Nanobody variants against Enterococcus faecalis SecB

The target was SecB, a protein-export chaperone from Enterococcus faecalis. The site lay mostly on its strands, where leucines and tyrosines sat among acidic and polar residues, and extended to nearby helix and loop positions. The effects on binding described here are predictions from computed structures, and none of the nanobodies was made or assayed.

Target sequence: MATITFKEYYLDKITYKENENYNQESENPLKISTNFNSDILFSKDNVLVSIEAELGDFGDEDCPFKLEVSLNGYFKYTVDKDDSNDVEQLKQLVTQNALAILYPYLRNVVSDVTLKSNRFPAYILPVMNIAELMKKKDSIKIYDIEDLKSND

Starting nanobody (VHH), the first lead: QVQLVESGGGLVQPGGSLRLSCAASGRGFRIANLNYTAWFRQAPGQGLEAVATILKVFNIIYYADSVKGRFTISRDNSKNTLYLQMNSLRAEDTAVYYCAAIKLLRGGGFYWGQGTLVTVSS

Predicted starting complex, target first:
């Protein structure tokens, strides 16, 4: 069993741009594709998480904008008692929990930025298991400083 | 092409001081944007030891117990350079010192220097 403690996060990057190819005369619903990527770094009991969301596609005439948001998070984790789990399984559980904690903050940034455009309704990222979605898309990379020491 | 180049190693007597530098270069490669920067060392016949680390998030700095109070890690963003100030050097500080850096996500990776030898001997 691992206990994860969320310490802090900060916004790394926001890029918002209206789609020049958007058809303002269209009656079609707005189309906003979403893609997520994350890199996780373990350094002893420290966990650094970078998560990036890319919304929109300039090539789609029903897409009103493109938005990129990157967040960085800092966590600590501890392992209780005699945990016989594989170290790799532990890292995956910690990663899943860290992403689940950060995702609501990412949702808030996306909604705030899109709302402030004052041209389109605020886009609100759905409630979902973000870690499971990203795992299925192979969009999570996990690194450990100890692996660098053993491989060097 | 991204490069990390260490300098400032050499022979020094016990109790002396050295300052190691790690110059970063490469198109668009800035130490200010790195998530993790550190100095490692490897003594003869030993594994790598992380001696000083900067985690960009919240300016968190860690030191190995063996160097606390004697070593100071810092960086100068205008010179794109990471430093290790080593004071009160001891024989057991003899090692090859490497700087390391990690940039997560877009265009990132793990980066290591070639190392600089520090010998502490009377």
């Amino acid at each position: 069993m691992a206990t994860i403690t969320f310490k802090e996060y900060y916004l790394d990057k926001i890029t918002y741009k209206e789609n020049e190819n958007y058809n303002q005369e269209s009656e079609n619903p707005l189309k906003i594709s979403t893609n997520f990527n994350s890199d996780i770094l373990f350094s002893k009991d420290n966990v650094l998480v970078s998560i990036e969301a890319e919304l929109g596609d300039f090539g789609d005439e029903d897409c009103p904008f493109k938005l990129e948001v990157s967040l960085n998070g800092y966590f600590k984790y501890t392992v209780d008692k005699d945990d016989s789990n594989d170290v790799e399984q532990l890292k995956q559980l910690v990663t899943q929990n860290a992403l689940a904690i950060l995702y609501p903050y990412l949702r808030n940034v996306v909604s705030d930025v899109t709302l402030k455009s004052n041209r389109f309704p605020a886009y609100i990222l759905p409630v979902m298991n973000i870690a499971e979605l990203m795992k299925k898309k192979d969009s999570i990379k996990i690194y450990d400083i100890e692996d660098l020491k053993s491989n060097d | 092409q991204v490069q990390l180049v260490e300098s400032g190693g050499g022979l020094v007597q016990p109790g002396g001081s050295l300052r190691l530098s790690c110059a970063a270069s490469g198109r668009g490669f800035r130490i200010a944007n790195l998530n993790y920067t550190a100095w490692f060392r490897q003594a003869p016949g030993q594994g790598l030891e992380a001696v000083a680390t900067i985690l960009k998030v919240f300016n968190i700095i860690y030191y190995a117990d063996s160097v606390k109070g004697r070593f100071t890690i810092s960086r100068d963003n205008s010179k794109n350079t990471l430093y290790l100030q080593m004071n009160s050097l001891r024989a057991e500080d003899t090692a090859v010192y490497y700087c390391a850096a990690i940039k997560l996500l877009r265009g990132g990776g793990f980066y290591w220097g070639q190392g600089t030898l520090v010998t502490v001997s009377s």

Residues are numbered sequentially along each chain, not by an antibody scheme.

The first candidate combined p.Tyr36His in CDR1 with p.Leu55Arg in CDR2 and ranked worse than the start. The original side chains had rested on target Leu41 and Leu48, respectively. The variant could not be placed reliably, so its contacts were unknown, though polar replacements probably suited those leucines poorly.

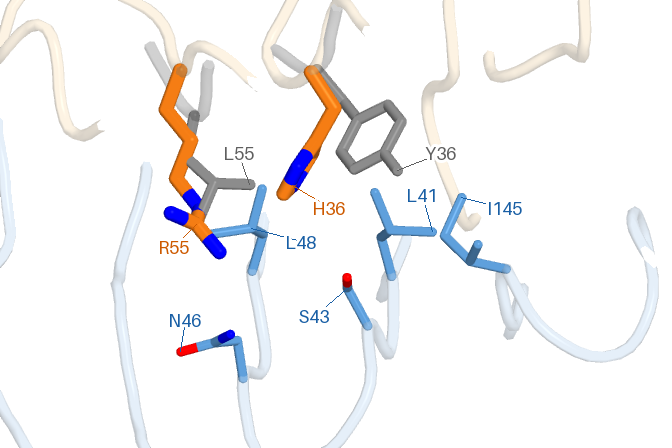
Mutations p.Tyr36His and p.Leu55Arg laid onto the earlier pose, with old side chains gray, new ones orange and target residues, including Leu41 and Leu48, blue. Each close-up shows one of several predicted models, with close polar atoms joined by dashes; some don't hold up in repeat predictions, and the text doesn't count them.

Pairing p.Tyr36Trp with p.Leu105Gly in CDR3 gave a candidate that ranked far better and became the current lead. The larger Trp36 ring kept target Leu41 and also reached Ile145. Gly105 gave up the leucine's packing on target Asn37, Ser38, Asp39, Ser50 and Ile51 but kept the backbone hydrogen bond to Asp39. The pose shifted, bringing binder Asn35, Leu55 and Val57 against target Leu48, Asn46 and Tyr74, while binder Arg106 lost its salt bridge to target Glu52. Neither mutation could be credited alone.

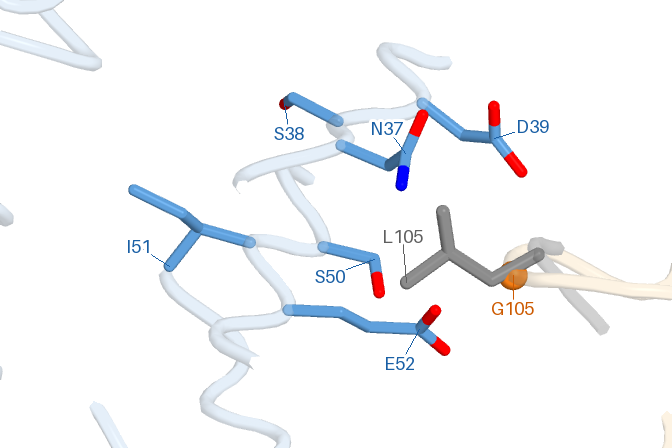
Mutation p.Leu105Gly beside target Asn37, Asp39 and Ser50.

With p.Asn35Thr and p.Trp36Met in CDR1, the nanobody was expected to be a weaker binder. Thr35 still met target Leu48, and Met36 still met Leu41 and Ile145. However, the pose moved, separating binder Ile102 from target Tyr143 and binder Leu104 from target Ser50. Poorer seating of CDR3 may have been the cost.

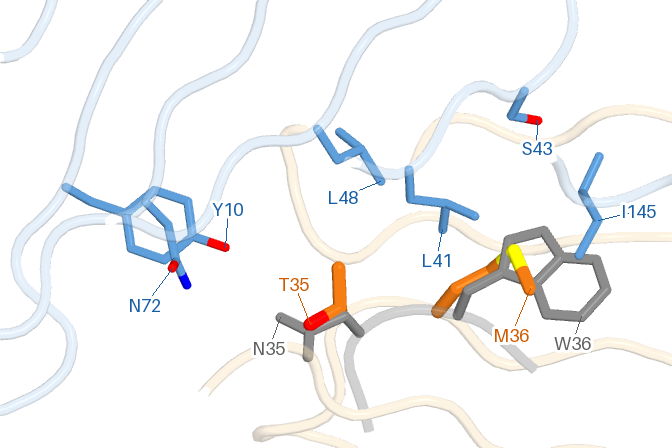
Mutations p.Asn35Thr and p.Trp36Met near target Leu41, Leu48 and Ile145.

The CDR3 mutation p.Gly109Leu ranked far worse. Glycine had only grazed target Tyr143, and leucine found no lasting partner. Backbone hydrogen bonds rearranged along the loop, and binder Ile102 left target Tyr143. This suggested that glycine mattered for loop shape, since it allows backbone angles that other residues resist.

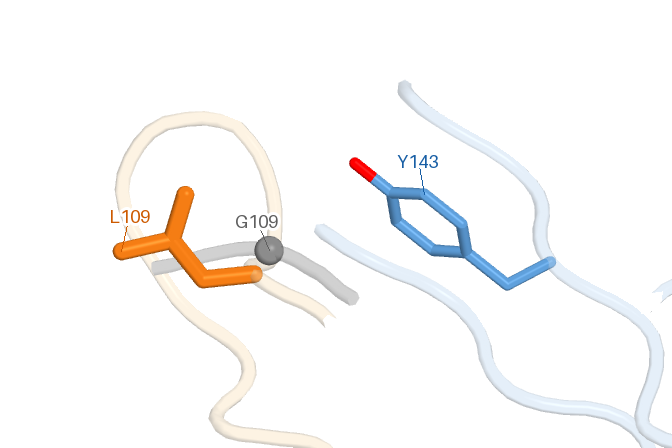
Mutation p.Gly109Leu with target Tyr143.

A weaker binder was also predicted for p.Leu55Val in CDR2. The shorter side chain lay against target Leu48 instead of Asn46. Binder Asn35 lost target Leu48 and binder Tyr62 lost its hydrogen bond to target Lys44, which perhaps outweighed a restored salt bridge from binder Arg106 to target Glu52.

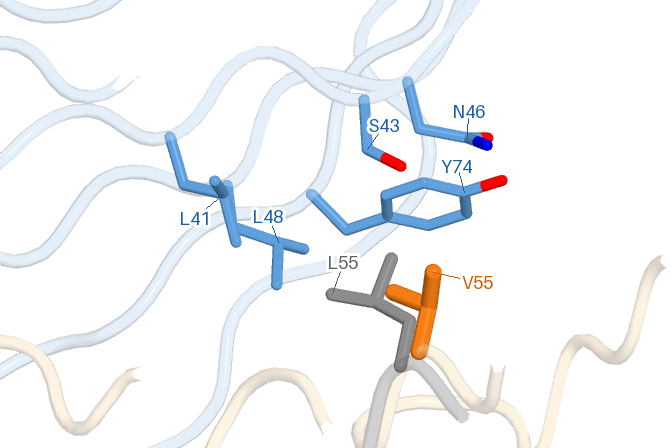
Mutation p.Leu55Val near target Asn46 and Leu48.

The candidate carrying p.Val57Tyr in CDR2 and p.Gly109Tyr in CDR3 ranked far worse. Val57 had touched target Tyr10 and Tyr74, whereas Tyr57 kept only Tyr10. Tyr109, despite its size, merely brushed target Tyr143, as glycine had. The result fitted a need for glycine at 109, although the two effects were not separated.

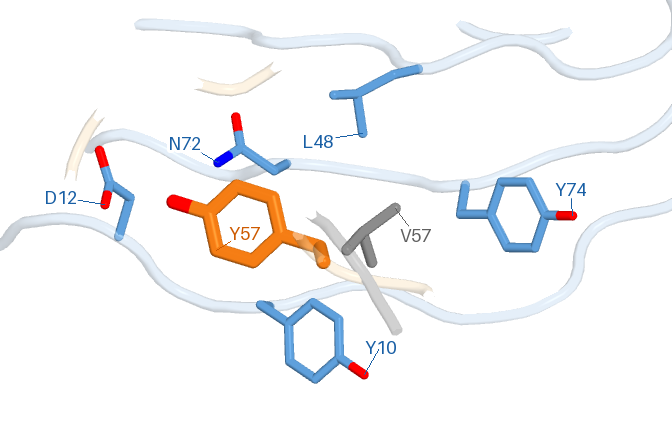
Mutation p.Val57Tyr with target Tyr10 and Tyr74.

In CDR1, p.Asn35Tyr was expected to make a much weaker binder. Asparagine had sat against target Leu48, and the tyrosine variant yielded no dependable model of the complex. There may have been too little room for a ring, but no contacts were available to confirm this.

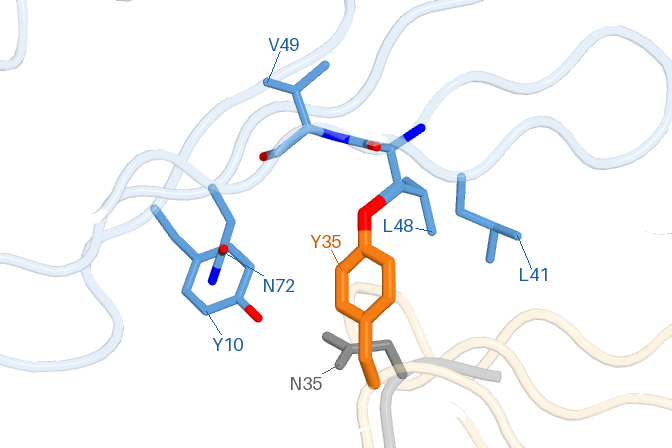
Mutation p.Asn35Tyr with target Tyr10, Leu41 and Leu48.

Introducing p.Gly105Tyr into CDR3 made the design rank far worse. The backbone hydrogen bond to target Asp39 gave way to glancing contact with Asp39 and Glu52. On either side, binder Leu104 lost target Ser50 and binder Arg106 lost its backbone bond to target Glu52. Bulk here probably held the loop away from the strands.

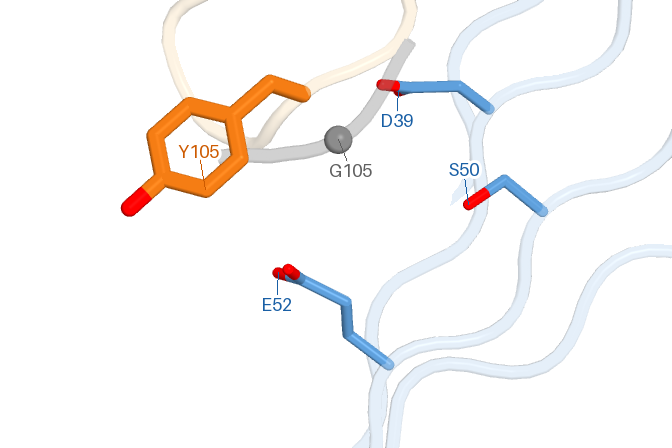
Mutation p.Gly105Tyr beside target Asp39, Ser50 and Glu52.

Together, p.Gly109Leu and p.Phe110Ala in CDR3 ranked far worse than the current lead. Leu109 again had no stable contact, and the pose shifted. Phe110 had leaned on target Tyr143 and Leu148, whereas alanine scarcely reached Leu148. Because p.Gly109Leu had ranked far worse alone, the alanine's share was unclear.

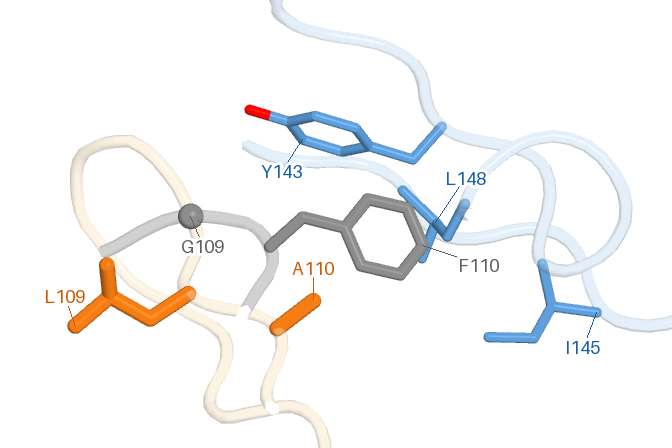
Mutations p.Gly109Leu and p.Phe110Ala near target Tyr143, Ile145 and Leu148.

The ranking was about the same after p.Leu104Phe in CDR3. Phenylalanine occupied the same patch as leucine, formed by target Asp39, Leu41, Leu48, Ser50 and Tyr143, while a few contacts changed elsewhere. The patch appeared to accept a larger hydrophobic group without rewarding it, and leucine was retained.

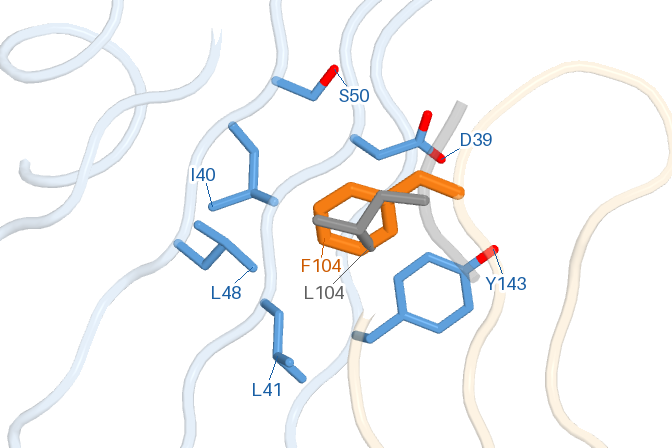
Mutation p.Leu104Phe among target Asp39, Leu41, Leu48, Ser50 and Tyr143.

The candidate with p.Ile102Met in CDR3 was expected to be a weaker binder. Methionine kept target Tyr143 and added Leu41, but binder Leu104 lost that same leucine, and binder Asn35 and Tyr62 also lost interactions. The longer side chain may have displaced its neighbor instead of adding useful packing.

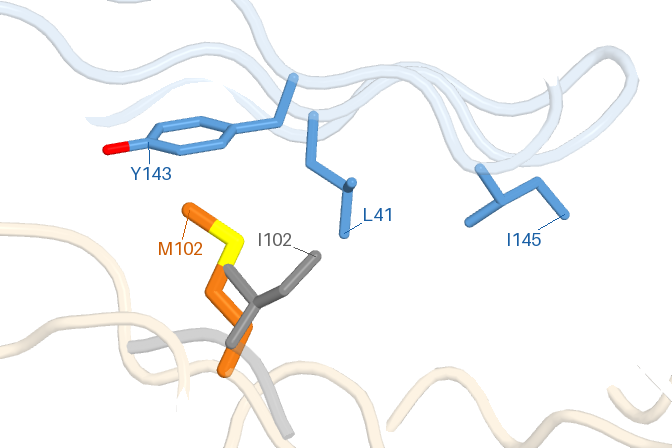
Mutation p.Ile102Met with target Leu41, Tyr143 and Ile145.

Two CDR2 mutations, p.Val57Tyr and p.Tyr62Lys, ranked worse in combination. This time Tyr57 kept target Tyr74 and lost Tyr10. Binder Tyr62 had lain against target Lys44 and hydrogen-bonded to it, whereas Lys62 brought a second positive charge close by. Repulsion plausibly contributed, though neither mutation was examined alone.

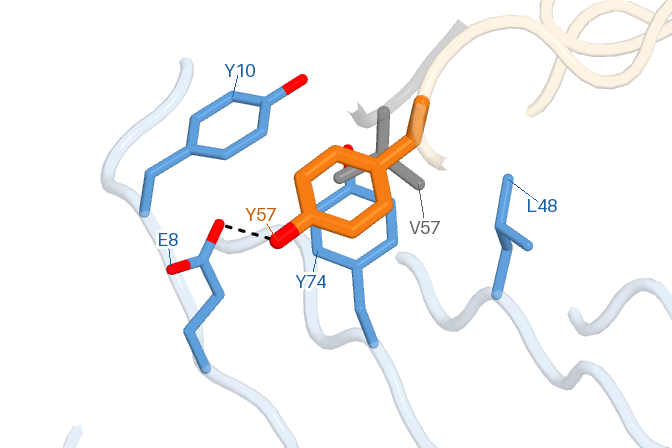
Mutation p.Val57Tyr near target Glu8, Tyr10 and Tyr74.

Combining p.Ile60Phe in CDR2 with p.Phe110Ile in CDR3 left the ranking essentially unchanged, and neither was kept. Position 60 still met target Tyr74, and position 110 still met target Tyr143 and Leu148. Both seemed tolerant of other hydrophobic shapes, unless opposing effects had cancelled.

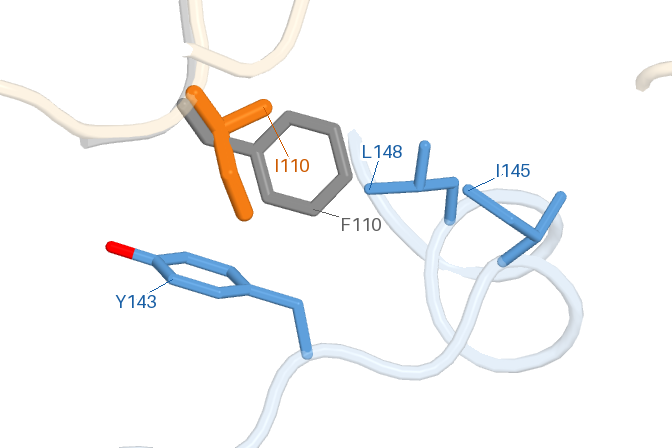
Mutation p.Phe110Ile beside target Tyr143, Ile145 and Leu148.

The p.Arg106His candidate ranked about level with the current lead, which stayed in place. This CDR3 residue lost its salt bridge to target Glu54 but preserved its backbone hydrogen bond to Glu52. The charge pair apparently added little, as is common when water competes for charged groups.

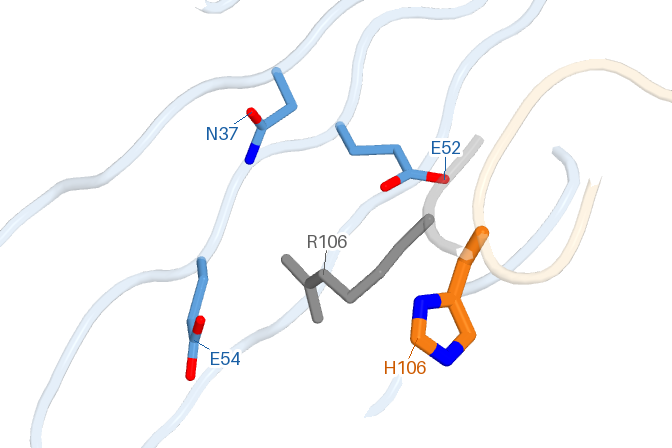
Mutation p.Arg106His near target Asn37, Glu52 and Glu54.

A much weaker binder was expected from p.Leu104His. Leucine had nestled among target Asp39, Leu41, Leu48, Ser50 and Tyr143, while the histidine variant had no trustworthy placement. Since phenylalanine had been tolerated, polarity was a likelier cause than ring size.

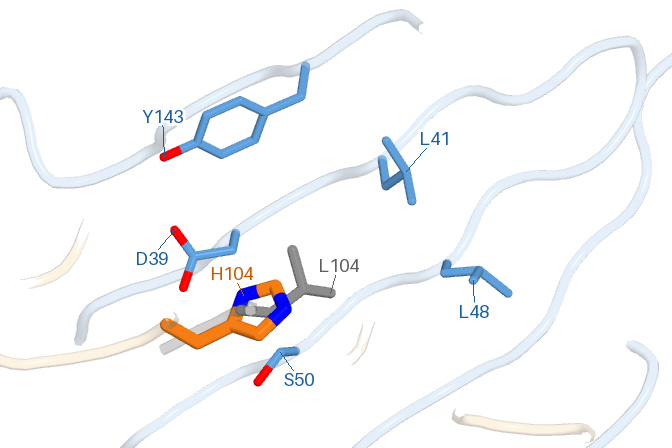
Mutation p.Leu104His with target Leu41, Leu48 and Tyr143.

The CDR3 mutation p.Phe110Met ranked better and was carried forward in the current lead. Methionine stayed on target Leu148 and let go of Tyr143, while binder Tyr62 moved its hydrogen bond from target Lys44 to Asn46. A flexible nonpolar chain may have fitted the helix more comfortably, but the contacts alone did not explain the gain.

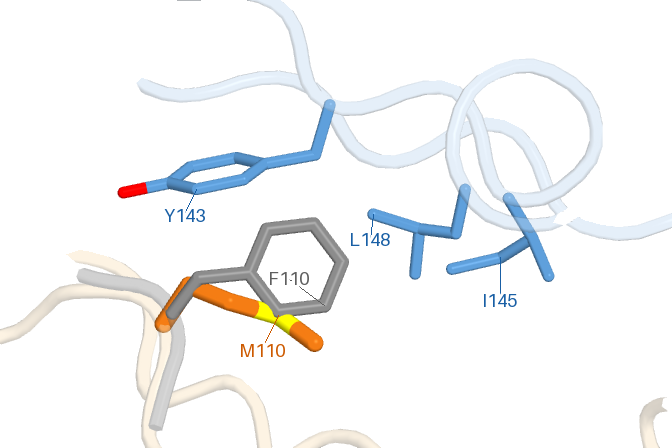
Mutation p.Phe110Met beside target Tyr143, Ile145 and Leu148.

Against that lead, p.Tyr62Val in CDR2 ranked worse. Valine still touched target Lys44 but lost the hydrogen bond to Asn46. With no other contact changes, the tyrosine's reach or its hydroxyl group was probably what the candidate lacked.

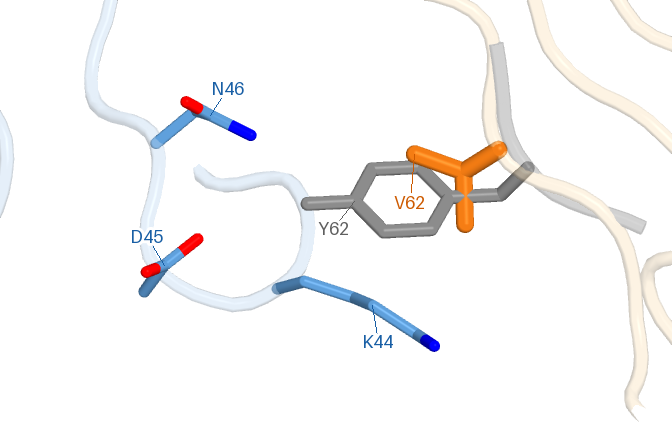
Mutation p.Tyr62Val near target Lys44, Asp45 and Asn46.

With p.Phe58Arg in CDR2, the candidate was expected to be a stronger binder and became the current lead. Phenylalanine had rested against target Glu8 and Tyr74. Arginine kept the Tyr74 contact and formed a salt bridge with Glu8, likely a better match for an acid next to an aromatic ring. Binder Tyr62 lost its bond to target Asn46 and was modelled bonding to Lys44 again.

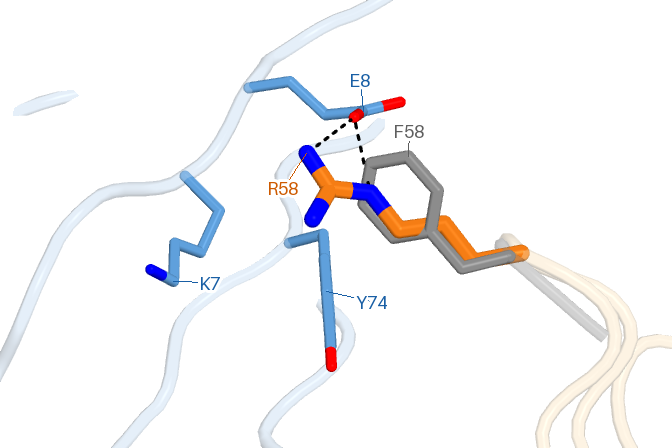
Mutation p.Phe58Arg with target Lys7, Glu8 and Tyr74.

That candidate was the best overall. It carried p.Tyr36Trp, p.Phe58Arg, p.Leu105Gly and p.Phe110Met, ranked far better than the start and had a confidently predicted interface.

Final sequence: QVQLVESGGGLVQPGGSLRLSCAASGRGFRIANLNWTAWFRQAPGQGLEAVATILKVRNIIYYADSVKGRFTISRDNSKNTLYLQMNSLRAEDTAVYYCAAIKLGRGGGMYWGQGTLVTVSS

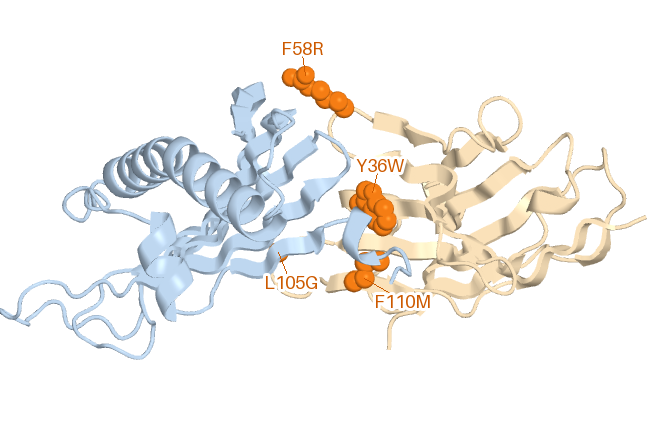
The final complex, with the target pale blue, the binder pale orange and side chains that differ from the start as orange spheres.

Overall, the predictions favored nonpolar cover for target Leu41, Leu48, Tyr143, Ile145 and Leu148. On the binder this meant tryptophan at 36, isoleucine at 102, leucine or phenylalanine at 104 and methionine at 110, supported by framework Phe40 and Trp112. They also favored glycine at 105 and 109, in a CDR3 whose backbone bonded to target Asp39 and Glu52. In CDR2, the preferred arrangement put Leu55 on target Asn46, nonpolar residues 57 and 60 on target Tyr74, Arg58 beside target Glu8 and Tyr62 against target Lys44.

The predictions disfavored bulky side chains at binder positions 35, 105 and 109, histidine at 104, methionine at 102, shortening 55 or 62 to valine and, less certainly, a positive charge facing target Lys44.